A nanobody against Peptidase M20

An isoleucine on a helix of the target, Peptidase M20 from Flavobacteriales, lies where two loops of the starting nanobody meet, amid a mix of hydrophobic and charged side chains. All structures and binding effects here are model predictions, and experiments might show something different.

Target sequence: MEIPDKLKFEYLLSLDNHIETKGIDNRKETMKKIFEITKKIADLGFGEKDIHGITTDEEVYIKYEKWRKANNV

Starting nanobody: QVQLQESGGGLVQPGGSLRLSCAASGSISRFYIMGWYRQTPGNQRELVATITSGGGTDYADSLKGRFTISRENAENTVYLQMNSLKPEDTAIYYCKYEGYPTGFKSYDYWGQGTQVTVSS

Structure prediction before any mutation:
Amino acid sequence: MEIPDKLKFEYLLSLDNHIETKGIDNRKETMKKIFEITKKIADLGFGEKDIHGITTDEEVYIKYEKWRKANNV
Amino acid sequence: QVQLQESGGGLVQPGGSLRLSCAASGSISRFYIMGWYRQTPGNQRELVATITSGGGTDYADSLKGRFTISRENAENTVYLQMNSLKPEDTAIYYCKYEGYPTGFKSYDYWGQGTQVTVSS
């Protein structure tokens, strides 16, 4: 019972984009993207702890960095 | 579970400087915003400055050029350098840690506050 890896990577990317964005108004748009992705994860039946765990899982982060480079994002 | 330890407050004369520190410990995310807010009696906390884990900074417009927020890359510690202090900067300064939301809740934590007093 696991969130699909691609969706984990999209969540992490949305967080990276959010922290790299300057300005309160611009961060409203990156926040909307975060919520779009967390809604997709929640619609699959996952909860708060599952989503939070994405940010603390070192193996996921290593895979995410590889995925990010492979997709030039 | 994040704990914040603030330090560096005190009494200074107008025109003086102080450097506030806020050390975060516990379950620190790679993705966070930390910042400083200040509060005077009878008023709401107001934003002073924020810094993200990626290094982006924002400041209240009235404080630009006098205050600088920074962080140590290898530490979860942020600093507020306050120069050219004025009596109106007198306040309790609070550190805030903002974890990013999961769609269910956010992981926001506040420090205990440190007093800054600017008076002759």
């Amino acid at each position: 019972m696991e969130i699909p890896d691609k969706l984990k990577f999209e969540y992490l990317l949305s967080l990276d984009n959010h922290i790299e964005t300057k300005g309160i108004d611009n961060r409203k748009e990156t926040m909307k993207k975060i919520f779009e992705i967390t809604k997709k994860i929640a619609d699959l039946g996952f909860g708060e702890k599952d989503i939070h765990g994405i940010t603390t899982d070192e193996e996921v982060y290593i895979k995410y960095e590889k995925w990010r480079k492979a997709n030039n994002v | 579970q994040v704990q914040l330890q603030e330090s560096g407050g005190g009494l200074v004369q107008p025109g003086g400087s102080l450097r506030l520190s806020c050390a975060a410990s516990g379950s620190i995310s790679r993705f966070y915003i930390m910042g400083w807010y200040r509060q005077t009696p009878g008023n709401q906390r107001e934003l002073v400055a924020t810094i993200t884990s990626g290094g982006g900074t924002d400041y209240a417009d009235s404080l630009k050029g006098r205050f600088t927020i920074s962080r140590e890359n290898a530490e979860n510690t942020v600093y507020l350098q306050m120069n050219s202090l004025k009596p109106e900067d007198t306040a309790i300064y609070y550190c805030k840690y903002e974890g990013y939301p999961t769609g269910f809740k956010s992981y926001d934590y506040w420090g205990q506050g440190t007093q800054v007093t600017v008076s002759s």

Numbering runs sequentially along each chain, without an antibody scheme. Substitutions are always in the binder, and each candidate is built on and compared with the running best, initially the starting nanobody.

1. What do Y100F and T102F in CDR3 do? Predicted affinity rises sharply, and both are carried forward. Phe100 keeps the target's Leu15, gives up His18 and Ile19, and gains a backbone hydrogen bond to His52. Binder position 102 leaves the target's Glu48, Ile51 and His52 for Met31 and Phe35, a hydrophobic patch that plausibly suits an aromatic ring. Either change could be responsible.

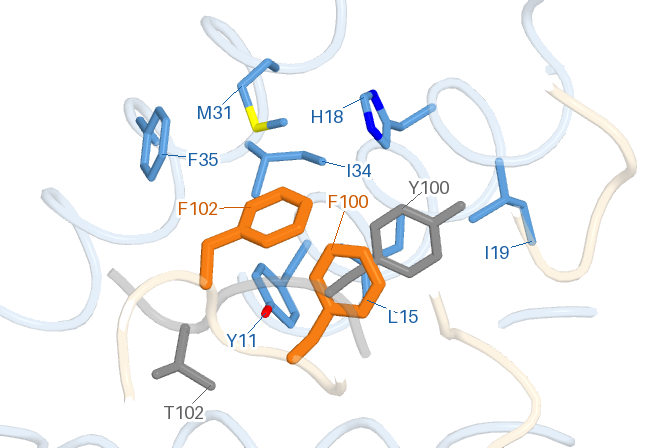
Y100F and T102F near target Leu15, Met31 and Phe35, with old side chains gray, new ones orange and target residues blue. Only one of the repeated predictions is pictured each time, with dashes for its possible hydrogen bonds; some don't hold up in repeat predictions, and the text doesn't count them.

2. How does the binder fare with R30S and S106F? Computed binding goes far down, and the pair is dropped. In CDR1, Arg30 forms a salt bridge with the target's Glu58 and leans on Tyr61, while Ser106 in CDR3 only grazes the target's Glu48. Serine cannot replace that charge, but the candidate has no reliable modelled pose, so the cause is uncertain.

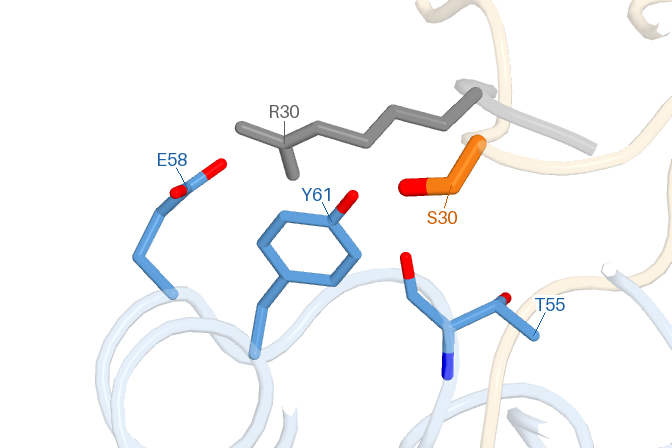
R30S laid onto the earlier design's pose, beside target Thr55, Glu58 and Tyr61.

3. What comes of I33L and D58V? The result is a predicted loss, and neither is kept. Leu33 in CDR1 has the same marginal contacts as isoleucine. In CDR2, Val58 touches the target's Gly23, Ile24 and Arg27 but cannot make the aspartate's salt bridge to Arg27, which may explain the setback.

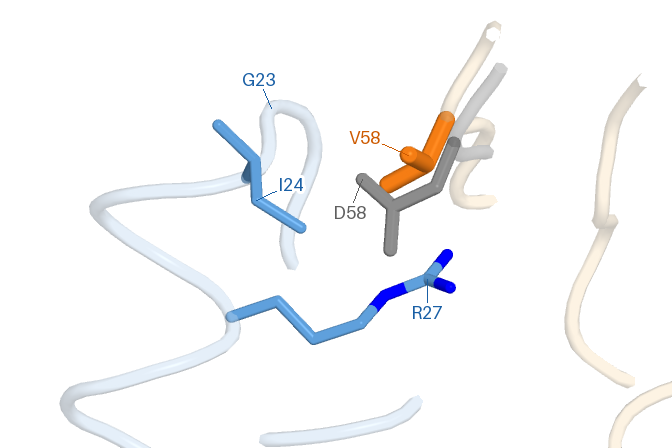
D58V beside target Gly23, Ile24 and Arg27.

4. Do F100S and S106Q make a difference? They are predicted to be neutral, so the running best stands. Ser100 trades contact with the target's Leu15 for a hydrogen bond to Tyr11, and Gln106 remains peripheral. The binder's Phe102 now reaches the target's Leu15 and His18, perhaps compensating for the missing ring.

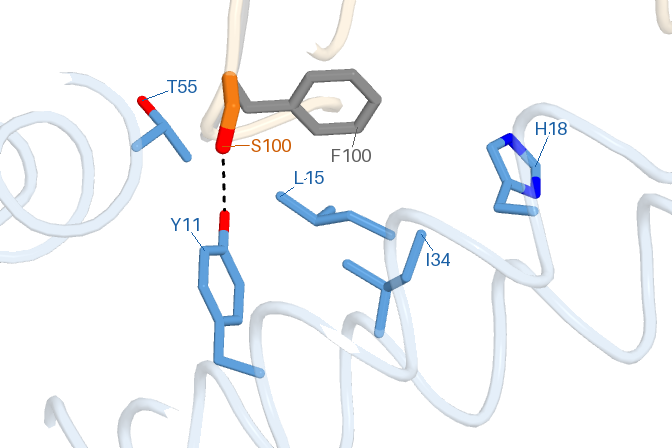
F100S among target Tyr11, Leu15 and His18.

5. What happens with T57D and Y107M? The modelled interface deteriorates badly, and both are discarded. Tyr107 in CDR3 rests against the target's Glu48 and His52, whereas methionine finds no lasting contact, and the binder's Pro101 and Phe102 lose contacts too. Asp57 in CDR2 merely brushes the target's Lys22 and Arg27, so its new charge seems to earn little.

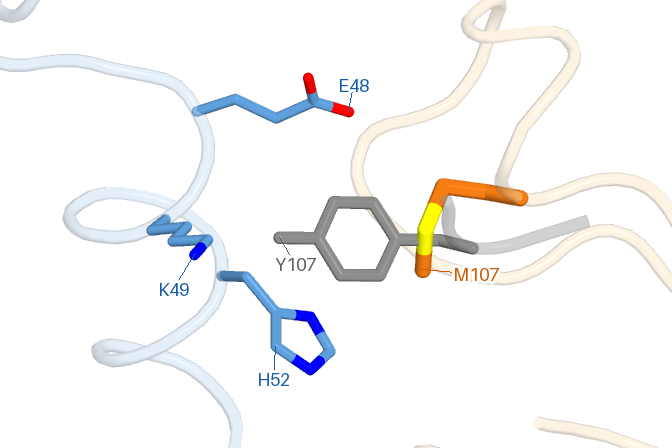
Y107M near target Glu48, Lys49 and His52.

6. Where do F100Y and P101G lead? Computed binding goes up, making this the running best. The restored Tyr100 lies against the target's His18 and Ile19, its hydroxyl allowing a hydrogen bond to Arg27. Gly101 replaces proline's side-chain contacts with a backbone hydrogen bond to the target's His52, possibly helped by its flexibility. The pose shifts: the binder's Thr52 now bonds to the target's Glu20, and its Asp58 leaves the target's Arg27 for Lys22.

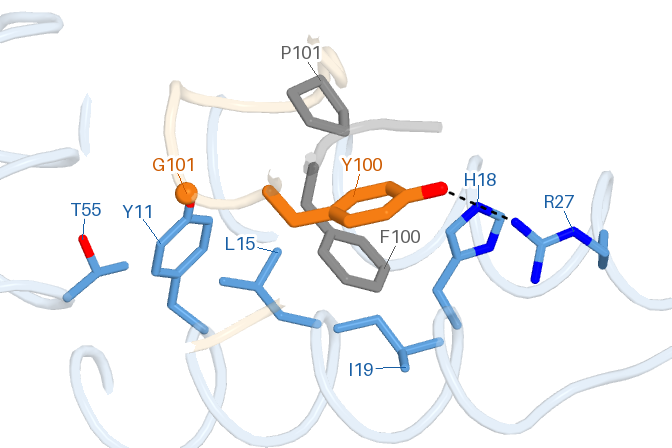
F100Y and P101G, with the old binder laid onto the new pose, near target His18, Ile19 and Arg27.

7. What is the effect of Y32N and F104V? Predicted affinity falls, and the pair is set aside. Position 32 in CDR1 only skims the target's Ile19 with either side chain. Val104 in CDR3 keeps the target's Ile34 and Phe35 and adds Met31, while the binder's Gly101 switches its hydrogen bond from the target's His52 to Tyr11. These contacts do not clearly explain the decline.

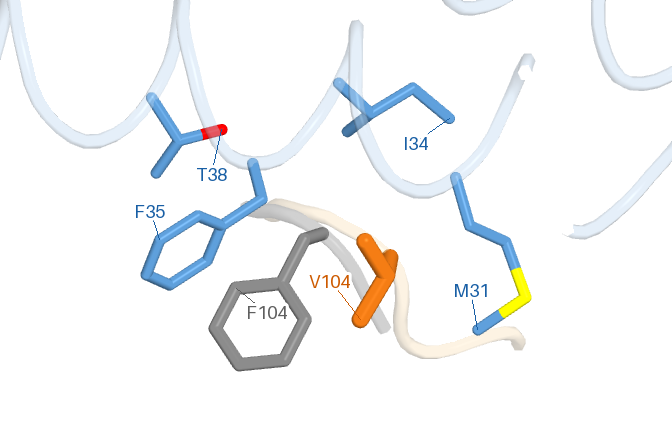
F104V beside target Met31, Ile34 and Phe35.

8. How do I33W and T52R play out? They bring a large predicted loss and are not kept. Trp33 loses isoleucine's hydrophobic contact with the target's Ile19. Arg52 in CDR2 makes a salt bridge with the target's Glu20 but puts positive charge near Lys22, and the binder's Thr57 loses its backbone bond to that lysine. Bulk and repulsion may outweigh the new ion pair.

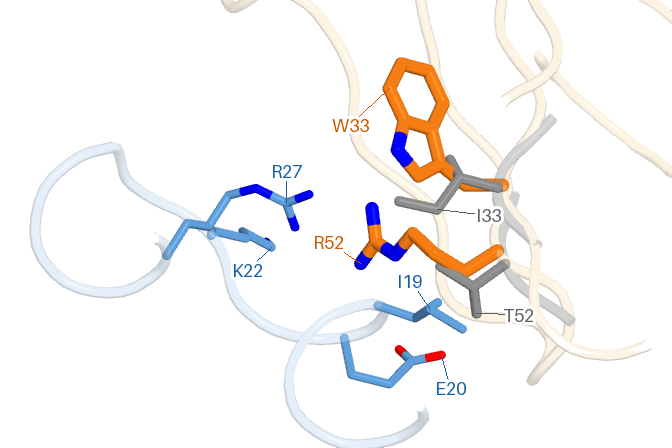
T52R and I33W near target Ile19, Glu20, Lys22 and Arg27.

9. What about I33E with F102T? Computed binding goes down steeply, leaving the running best unchanged. The charged Glu33 no longer holds the target's hydrophobic Ile19, and Thr102 only glances off the target's His52, where phenylalanine sits firmly. The binder's Asp58 also loses its salt bridge to the target's Lys22, so the damage appears to span all three loops.

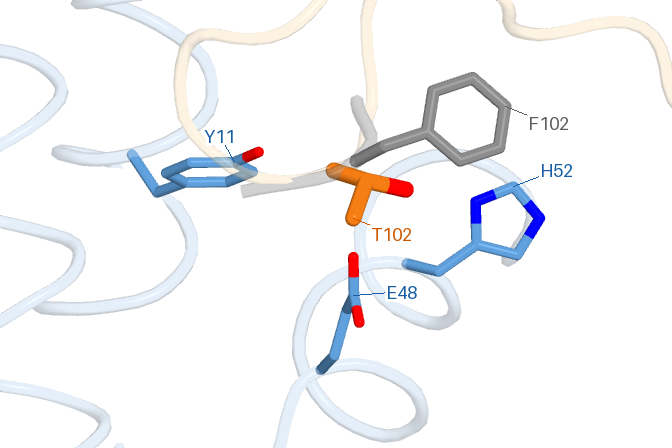
F102T near target Tyr11, Glu48 and His52.

10. What follows from D58N and G103S? The pair is predicted to be deleterious and is dropped. Asn58 still touches the target's Lys22 but lacks the charge for a salt bridge. In CDR3, Ser103 meets the target's Glu48 and forfeits glycine's backbone hydrogen bond to Tyr11. Either lost polar link could account for the result.

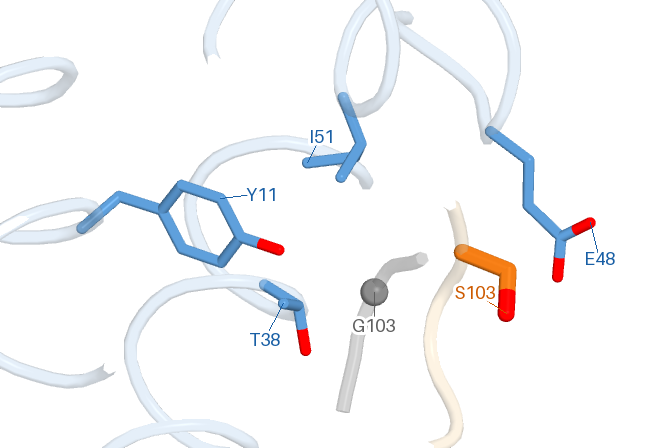
G103S near target Tyr11 and Glu48.

11. How does the design respond to R30N and Y32R? Predicted affinity falls a long way, and neither stays. Asn30 keeps the target's Tyr61 and makes a backbone hydrogen bond with Thr55, but the salt bridge to Glu58 is gone. Arg32 remains at the fringe of the target's Ile19. The missing ion pair is the clearest suspect, though Tyr32 might also support its own loop.

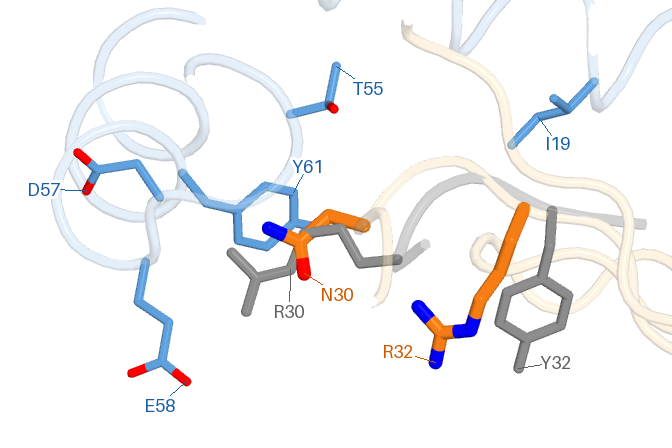
R30N and Y32R near target Ile19, Thr55, Glu58 and Tyr61.

12. What do F31R and F102T bring? The modelled interface deteriorates markedly, so both are rejected. Phe31 in CDR1 nestles among the target's Leu12, Leu15, Asp16, Ile19, Thr55 and Tyr61. Arginine gains a salt bridge to Asp16 but gives up Leu12, Thr55 and Tyr61, probably a poor trade in a largely hydrophobic pocket. Thr102 still touches the target's His52, though its smaller surface may also cost something.

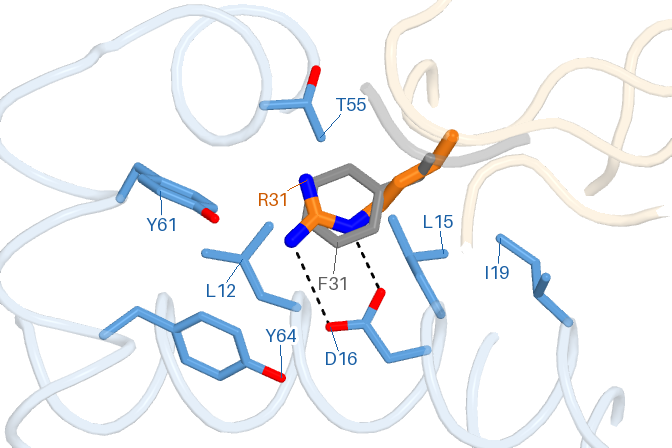
F31R among target Leu12, Leu15, Asp16, Ile19, Thr55 and Tyr61.

13. What results from G101A and G103D? A large predicted loss rules out the pair. The two glycines make backbone hydrogen bonds to the target's His52 and Tyr11, respectively, and side chains might crowd this close approach or restrict the loop. That remains conjecture, because no dependable pose emerges for the candidate.

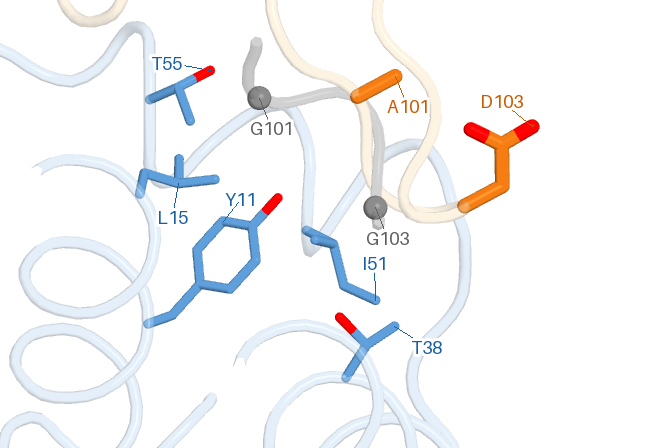
G101A and G103D near target Tyr11, Leu15 and Thr55.

14. And F31I together with G101D? Computed binding goes down heavily, and the running best holds. Ile31 retains the target's Leu12, Leu15 and Ile19 but misses Asp16, Thr55 and Tyr61. Asp101 hydrogen-bonds to the target's Tyr11, His52 and Thr55, yet the pose shifts and the binder's Thr57 and Asp58 lose contacts with the target's Lys22. The added bonds apparently cannot offset the lost packing.

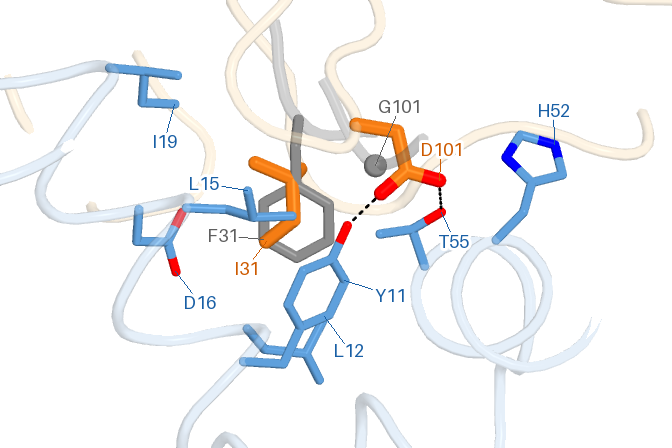
F31I and G101D among target Tyr11, Leu12, Leu15, Ile19, His52 and Thr55.

15. How do F104V and S106T fare? The modelled interface improves, and both are carried forward. Val104 again adds the target's Met31 to Ile34 and Phe35, and the binder's Gly101 now bonds to the target's Tyr11 and Thr55 while keeping His52. Like the serine before it, Thr106 has no persistent target contact. Since candidate 7 also has Val104, the partner substitution matters: Y32N may hurt, S106T may help indirectly, or both.

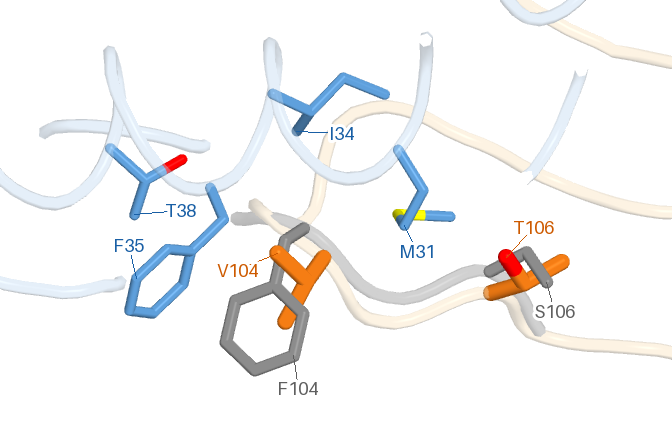
F104V and S106T, with target Met31, Ile34, Phe35 and Thr38.

16. What happens with R30V and I33N? Predicted affinity falls sharply, and neither is adopted. Val30 touches the target's Thr55 and Tyr61 but cannot pair with Glu58. Asn33 still meets the target's Ile19, though a polar amide probably suits it less. Every candidate that replaces Arg30 suffers a large predicted loss, which points to the salt bridge, although each carries a second substitution.

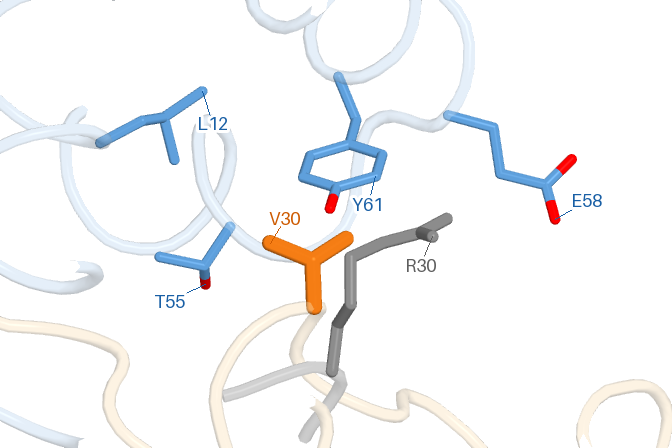
R30V beside target Thr55, Glu58 and Tyr61.

17. What do G103W and K105H do? They are predicted to be strongly deleterious and are left out. Gly103 bonds through its backbone to the target's Tyr11, and Lys105 in CDR3 forms a salt bridge with the target's Glu48. Neither replacement keeps a stable contact. Tryptophan may be too large for the spot, and histidine is shorter than lysine and mostly uncharged.

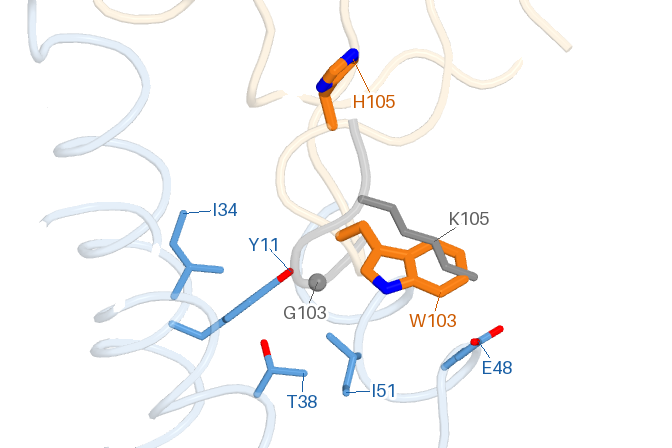
G103W and K105H near target Tyr11 and Glu48.

The overall best is candidate 15, which differs from the start by P101G, T102F, F104V and S106T. Its predicted binding is far stronger than the starting nanobody's, and its interface is modelled with confidence.

Final nanobody: QVQLQESGGGLVQPGGSLRLSCAASGSISRFYIMGWYRQTPGNQRELVATITSGGGTDYADSLKGRFTISRENAENTVYLQMNSLKPEDTAIYYCKYEGYGFGVKTYDYWGQGTQVTVSS

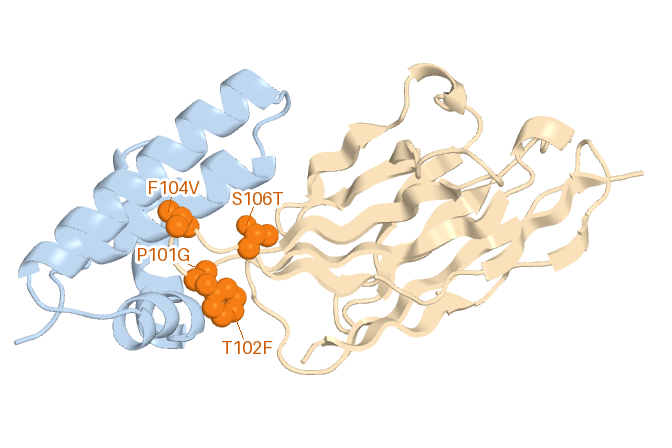
The whole final complex, with the target pale blue, the binder pale orange and the side chains that differ from the start as orange spheres.

What does this target want from a binder? Because the substitutions come in pairs, single-position preferences are inferences. The predictions favor hydrophobic packing, with an aromatic ring at binder position 31 in the pocket around the target's Leu12, Leu15 and Ile19, and Ile33 against that same isoleucine. In CDR3 they favor Phe102 against the target's His52, a hydrophobic residue such as Val104 by the target's Met31, Ile34 and Phe35, and glycines at 101 and 103 that let the backbone form hydrogen bonds. Tyr100 reaches the target's Arg27, though this position looks more tolerant.

Around that core they favor complementary charges: the binder's Arg30, Asp58 and Lys105 opposite the target's Glu58, Lys22 and Glu48, respectively, with a small polar Thr52 by the target's Glu20. They disfavor removing those charges, placing a positive group near the target's Lys22, adding side chains to the two glycines, and trading hydrophobic contact at binder positions 31, 33 or 102 for polar groups.